Designing a Minibinder for a Hemerythrin Domain Protein

The surface covered by this binder is a helical face of the hemerythrin HHE cation binding domain protein from Caenispirillum salinarum. It has a hydrophobic patch of valine, leucine and phenylalanine side chains, bordered largely by acidic residues.

Target sequence: MSEPTILDDLKSDHEEIRLLAERLQETPDPEKRRVLFSDFKSLLIAHARAEDEVLYKPLKRTTSARLKALEGEEEHDVAEFLATRLKDDDDKGGDAWTARTQVIKEVLDHHMDEEETEIFQAARDIFGEDRLVAMGAQFRELKEDHLRRQV

Starting binder, 76 residues: GLSKAEFFSRIFPLFAGMLDPTGPDREEGLRVLRILVRRAERAVEEDPDPSERSRRAARATRRRLEATERRFAAAQ

Folding the sequences together gives this model.
């Protein structure tokens, strides 16, 4: 029976991020949107920050994966900035909010699709299963730390 | 679907439309716009047989960035 790896943890987070982004677009009530957005932003930032430290940092040390890892980190920066712009929008029920959530969803879907194919394959090629399991434990701990800091 | 170059080029004007040239986020916003253009251009460079639509999208988006940077500089 194999233990979960960091790749399993990332896939699980991606499923939740996709779901929350979808709910943001489908929920018209401004107060429910505020709660959903808070959950979405907290998860997105904690996920991206832990992923950068635990997975992308060692990938950047490799010749074969460095460029892909740098590009992935740039996409994290784009997503985080867009999420910040949504926090600043006072009219969570307006058309501008809906348009912004569509842009965020498109960026995240693109990023997560590429990550789940290209970055995951690079990680499997470079790291052994025992290391990927250990990285999963590091990821979960660091993600929890980041979630606590966003209070 | 859209190529990578066309995707980043589609996102550029949506993002640029959210930015205030005199706002507190102007510099980080410009940094993000540069990322989008760089990614569109890199996607064309990495494609062994890029379509004319992809090449055109990347070039047009670079020109839009240059115009946006001029407009932002004039707003200072």
């Amino acid at each position: 029976m194999s233990e979960p790896t960091i790749l399993d943890d990332l896939k699980s987070d991606h499923e939740e991020i996709r779901l929350l982004a979808e709910r943001l677009q489908e929920t018209p009530d401004p107060e429910k949107r505020r709660v959903l957005f808070s959950d979405f932003k907290s998860l997105l930032i904690a996920h991206a920050r832990a992923e950068d430290e635990v997975l992308y940092k060692p990938l950047k040390r490799t010749t074969s994966a460095r460029l892909k890892a740098l590009e992935g980190e740039e996409e994290h920066d784009v997503a985080e900035f867009l999420a910040t712009r949504l926090k600043d929008d006072d009219d969570k029920g307006g058309d501008a909010w809906t348009a912004r959530t569509q842009v965020i969803k498109e960026v995240l879907d693109h990023h997560m699709d590429e990550e789940e194919t290209e970055i995951f394959q690079a990680a499997r090629d470079i790291f052994g299963e025992d290391r990927l399991v250990a990285m999963g434990a590091q990821f979960r701990e660091l993600k929890e730390d980041h979630l606590r800091r966003q209070v | 679907g859209l190529s990578k170059a066309e995707f980043f080029s589609r996102i550029f004007p949506l993002f640029a439309g959210m930015l205030d040239p005199t706002g507190p986020d102007r510099e980080e916003g410009l940094r993000v716009l540069r990322i989008l253009v760089r990614r569109a251009e890199r996607a064309v460079e990495e494609d062994p047989d890029p379509s004319e639509r992809s090449r055109r999208a990347a070039r047009a988006t670079r020109r839009r960035l240059e115009a946006t940077e001029r407009r932002f500089a004039a707003a200072q």

The binder's first helix lies against target residues that include Val103, Val107 and His110. Its second helix crosses target Val78 and presents arginines to the acidic stretch from Glu71 to Asp77, while the connecting loop covers target Phe81. All structures and outcomes here come from computation, not from laboratory measurement. Each trial alters the parent sequence, the best design so far, and mutations are kept only when the variant outranks it.

Trial 1 changes binder Arg10 to Tyr and Arg42 to Glu. Arg10, in the first helix, only grazes target Glu106, whereas Arg42, in the second, forms a salt bridge with target Glu71. The variant is expected to be a weaker binder. It has no reliable modelled placement; repulsion from Glu71 is plausible, but the two effects cannot be separated.

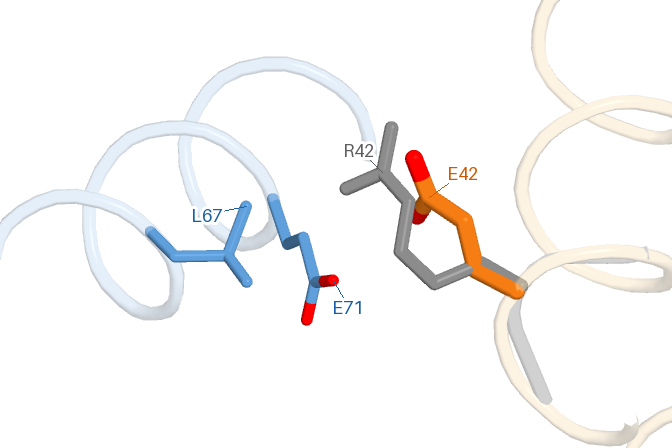
Arg42 to Glu, overlaid on the parent's pose near target Leu67 and Glu71, with the old side chain gray, the new one orange and target residues blue. Throughout, dashed lines are the polar contacts of just the one model drawn; the text follows the consensus of the predictions, so the two can differ.

Trial 2 changes Arg39 to Glu and Glu46 to Asp in the second helix. Arg39 pairs with target Glu71, Glu75 and Glu114, and Glu46 lies near Glu71. The result is inferior by the score. Glu39 faces target Glu71, Glu74 and Glu75, Asp46 stays near Glu71, and polar bonds to target Arg85 disappear. Charge reversal at position 39 is the likelier cause, though it is not tested alone.

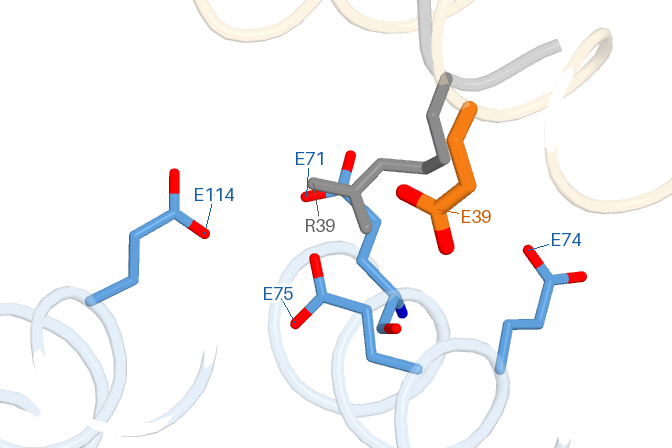
Arg39 to Glu, with target Glu71, Glu74, Glu75 and Glu114.

Trial 3 changes Leu19 to Phe in the loop, where the leucine rests on target Phe81. This variant is expected to be a much weaker binder. Its position on the target becomes uncertain, perhaps because the rigid ring cannot fit the space that leucine fills.

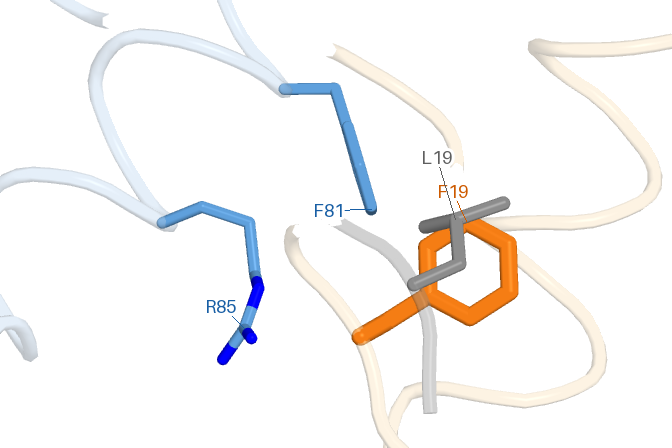
Leu19 to Phe, with target Phe81 and Arg85.

Trial 4 combines Phe8 to Leu with Phe15 to Met in the first helix. Phe8 touches target His110, and Phe15 touches target Phe81 and Leu82. By the score, the pair is inferior. No dependable complex emerges to show which lost ring matters.

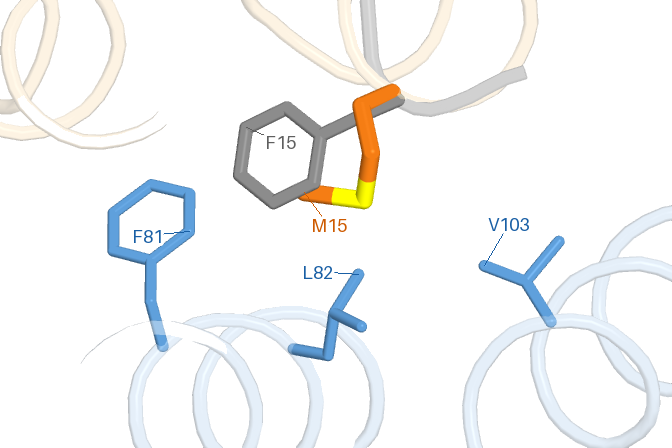
Phe15 to Met, overlaid on the parent's pose near target Phe81, Leu82 and Val103.

Trial 5 changes Ile35 to Asn, at a second-helix position lying against target Glu74 and Val78. A weaker binder is expected. The new contacts are uncertain, but a polar amide is probably a poor substitute for hydrocarbon beside Val78.

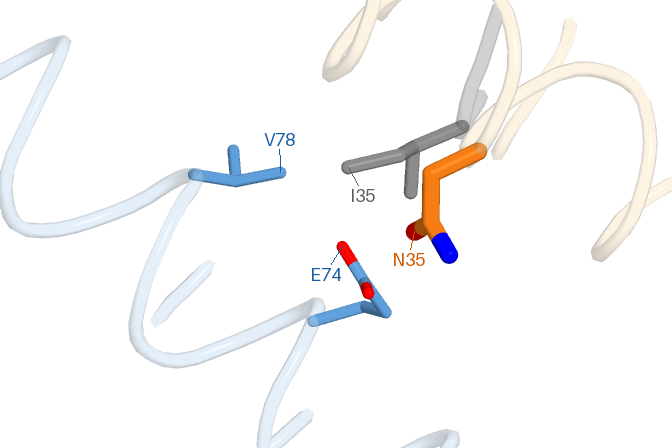
Ile35 to Asn, with target Glu74 and Val78.

Trial 6 changes Val32 to Ser, one turn earlier, where the valine contacts target Val78 and Phe81. The variant is superior by the score and becomes the parent sequence. Serine touches only Val78. A lost contact does not itself explain a gain, although a smaller side chain may let its neighbors settle more comfortably.

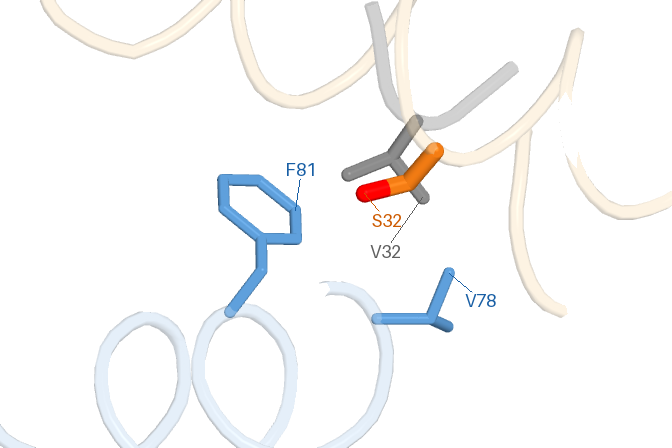
Val32 to Ser, with target Val78 and Phe81.

Trial 7 changes Ser32 to His, replacing the serine beside target Val78. This design is expected to be a weaker binder. Histidine reaches target Asp77, Val78 and Phe81, but binder Ile35 loses Val78 and binder Arg38 loses its salt bridge to Glu74. The larger ring seems to make contacts at its neighbors' expense.

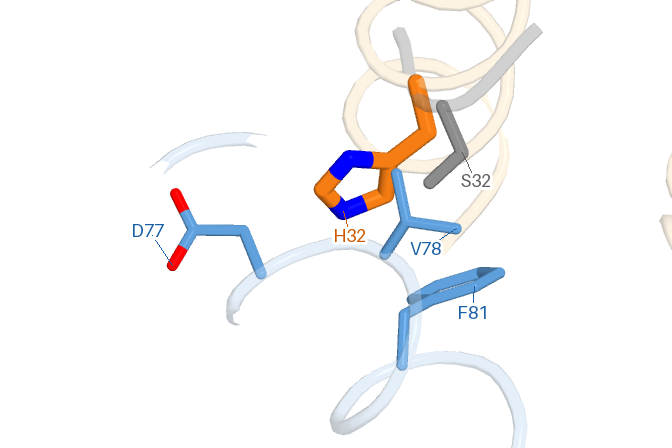
Ser32 to His, with target Asp77, Val78 and Phe81.

Trial 8 makes Phe15 to Met alone. In the current parent, the ring meets target Val78, Phe81 and Leu82. A stronger binder is expected, and Met15 is kept. Methionine retains Val78 and Leu82 but leaves Phe81, and binder Ser32 parts from Val78. A flexible hydrophobic chain may fit here better than a ring. This casts suspicion on Phe8 to Leu in trial 4, although that variant lacks Ser32.

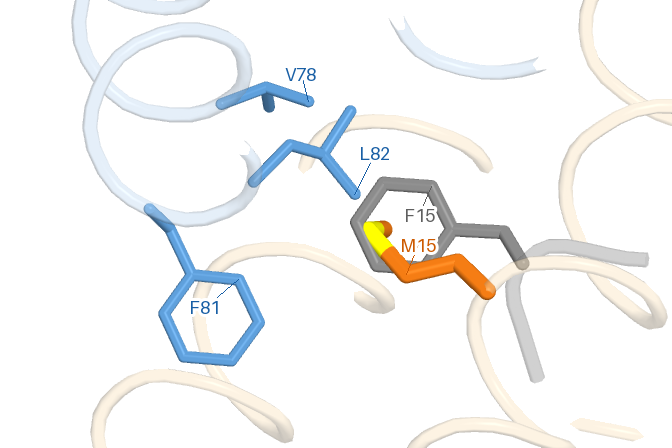
Phe15 to Met, with target Val78, Phe81 and Leu82.

Trial 9 changes Leu19 to Arg at the loop's contact with target Phe81. The variant is far inferior by the score and cannot be placed reliably. Since an aromatic and a charged replacement both fare badly, the site appears to favor a hydrophobic side chain of leucine's size and shape.

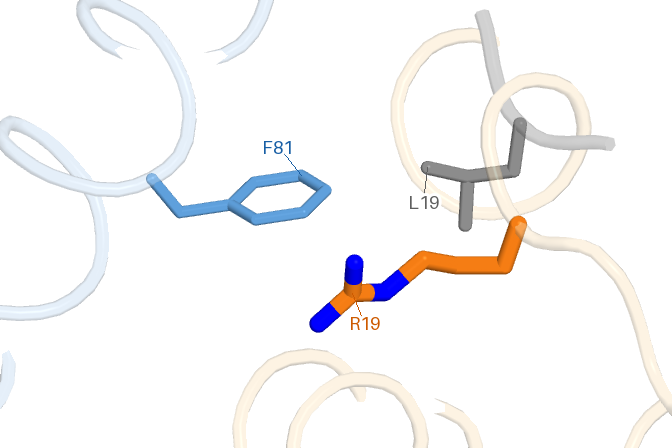
Leu19 to Arg, with target Phe81.

Trial 10 changes Arg10 to Gln. In this parent, the arginine forms a salt bridge with target Glu106. The mutant is expected to be a much weaker binder. Glutamine makes no lasting contact with the target, suggesting that arginine's reach and charge matter here.

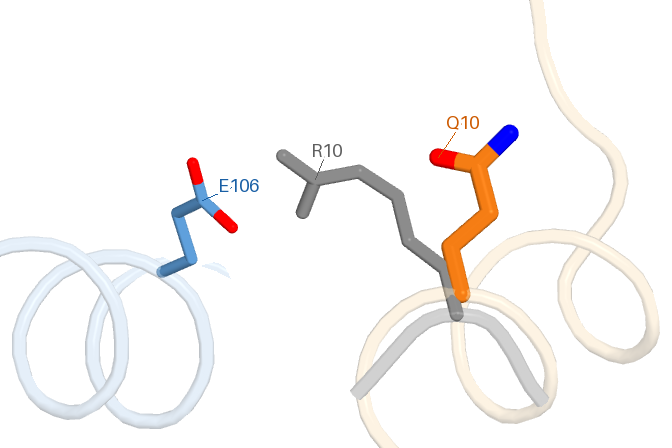
Arg10 to Gln, with target Glu106.

Trial 11 changes Ile35 to Ser, where isoleucine still lies against target Glu74 and Val78. By the score, the result is far inferior, and its binding arrangement is unresolved. Together with the asparagine variant, this points to a need for nonpolar bulk. Serine thus helps at position 32 and harms just one turn away.

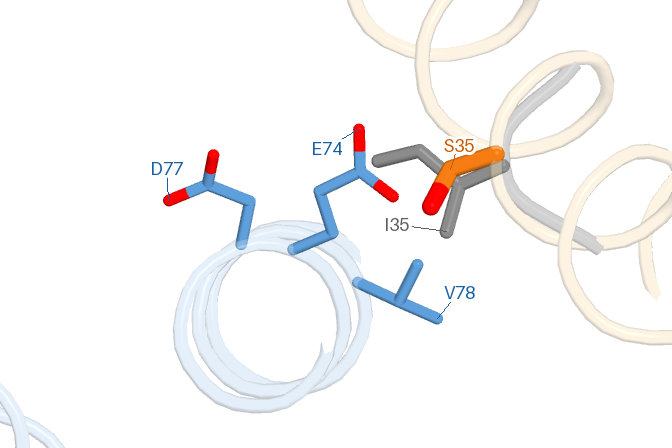
Ile35 to Ser, overlaid on the parent's pose near target Glu74, Asp77 and Val78.

Trial 12 changes Arg42 to Lys. The arginine leans on target Leu67 and pairs with target Glu71. A much weaker binder is expected. Lysine keeps the salt bridge but lies against Glu71 instead of Leu67, while binder Lys4 and Arg31 lose packing against target Glu114 and Asp77, respectively. Charge alone seems insufficient; arginine's longer reach and flat guanidinium group may also count.

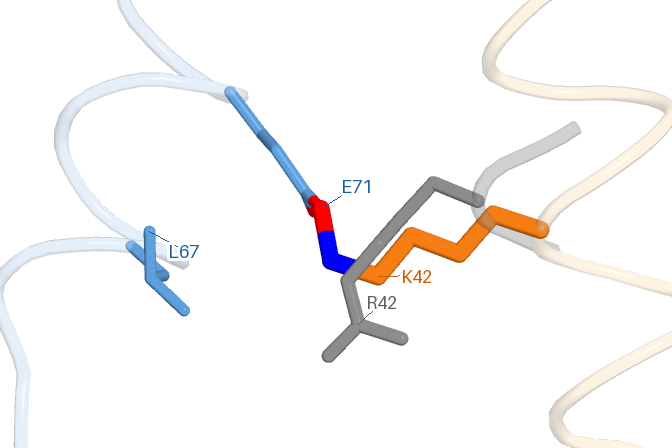
Arg42 to Lys, with target Leu67 and Glu71.

Trial 13 pairs Phe7 to Met with Met18 to Tyr in the first helix. Phe7 touches target Glu106 and His110. Met18 touches target Leu82 and Arg100 and makes a backbone hydrogen bond to Arg85. The variant is far inferior by the score. Met7 meets target Val107 and His110, Tyr18 shifts to target Arg85 and Leu86, and binder Phe8 loses His110. The helix seems to be seated differently, and either mutation could be responsible.

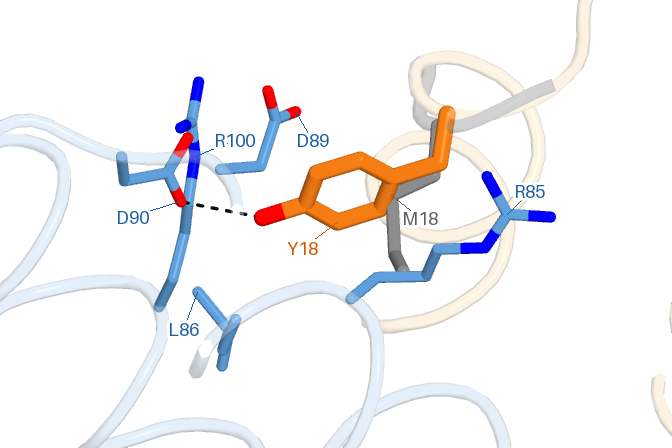
Met18 to Tyr, with the parent overlaid on the new pose near target Arg85, Leu86, Asp89, Asp90 and Arg100.

Trial 14 changes Leu14 to Gln, at a first-helix contact with target Val103. The variant is expected to be a stronger binder and is carried forward. Glutamine still touches Val103; elsewhere, binder Arg39 gains packing against target Glu75, and binder Asp25 no longer sits close to target Asp88. A polar tip may suit the edge of the patch, but the local contacts offer no clear explanation.

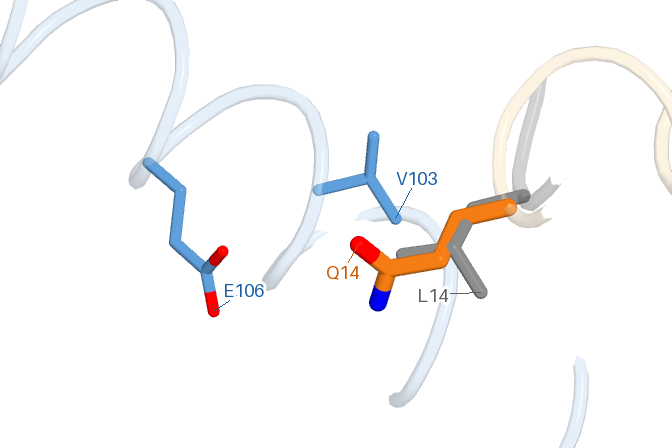
Leu14 to Gln, with target Val103 and Glu106.

Trial 15 combines Gln14 to Lys with Ala43 to Gly. Gln14 rests on target Val103, while Ala43, in the second helix, has no persistent target contact. The pair is superior by the score, and both mutations enter the parent sequence. Lys14 keeps Val103 and adds a salt bridge to target Glu106, which binder Ile11 now also touches. Gly43 remains out of contact. The new bridge is a plausible reason, but a contribution from glycine cannot be excluded.

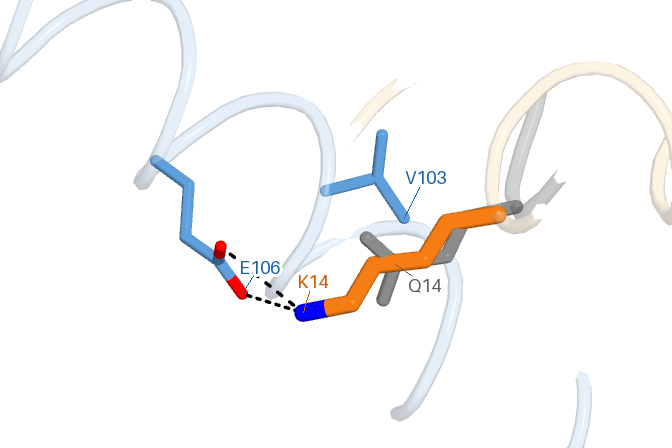
Gln14 to Lys, with target Val103 and Glu106.

Trial 16 changes Lys14 to Thr and Glu46 to Leu. Lys14 engages target Val103 and Glu106, and Glu46, though still near Glu71, now pairs with target Lys68. The variant is expected to be a much weaker binder. Threonine retains only Val103, and leucine finds no stable partner. Either lost salt bridge could contribute.

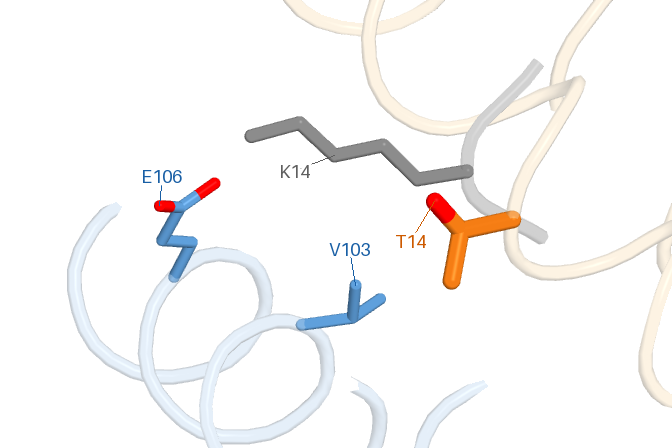
Lys14 to Thr, with target Val103 and Glu106.

Trial 17 changes Phe7 to Leu and Glu46 to Asn. Phe7 spans target Glu106 and His110, and Glu46 bridges to target Lys68. This design is far inferior by the score. Leu7 touches only His110, and Asn46 holds no contact. Reduced packing, the missing charge, or both may account for the decline.

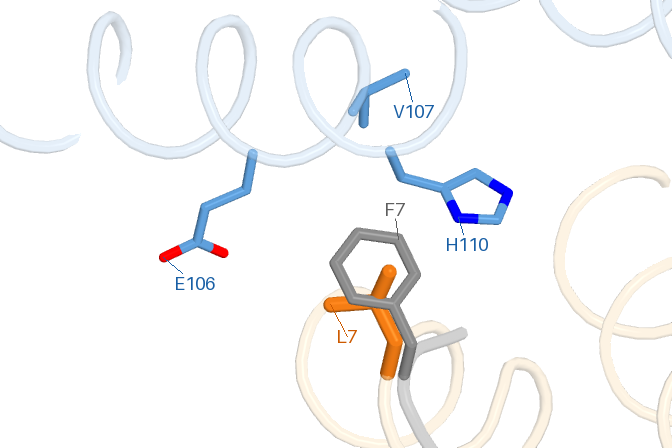
Phe7 to Leu, with target Glu106, Val107 and His110.

The best design is that of trial 15, which is expected to be a much stronger binder than the start and has a confidently modelled interface. Its net mutations are Leu14 to Lys, Phe15 to Met, Val32 to Ser and Ala43 to Gly.

Final binder sequence: GLSKAEFFSRIFPKMAGMLDPTGPDREEGLRSLRILVRRAERGVEEDPDPSERSRRAARATRRRLEATERRFAAAQ

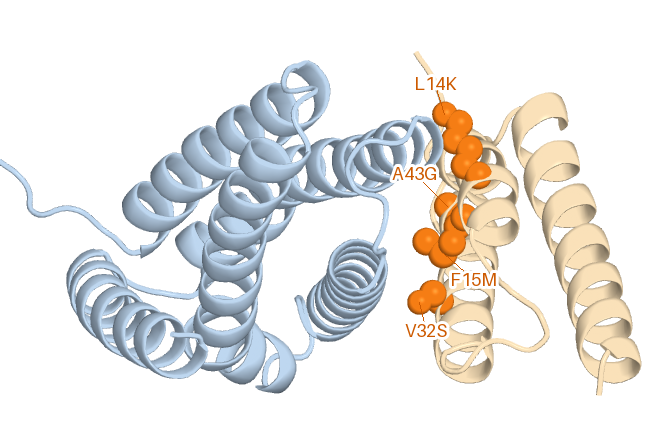
The final complex, with the target pale blue, the binder pale orange and side chains that differ from the start as orange spheres.

For this target, the predictions favor a hydrophobic center of well-fitted, nonaromatic side chains: binder Leu19 on target Phe81, Ile35 on Val78, and Met15 and Met18 on Leu82, with a small serine at position 32. Binder Phe7 and Phe8 cover target His110, although these, like Met18, are tested only in paired mutations.

Around that center, the predictions favor complementary charge. Binder Arg10 and Lys14 suit the region of target Glu106, though only Lys14 bridges to it in the final model, and Arg39 and Arg42 suit the acidic stretch around Glu71. Binder Lys4, Arg31 and Arg38 add untested salt bridges, while paired mutations hint that Glu46 should stay acidic opposite target Lys68. The changes to avoid are acids facing the target's glutamates, small polar residues at position 35, larger side chains at 19 or 32, and even lysine in place of Arg42.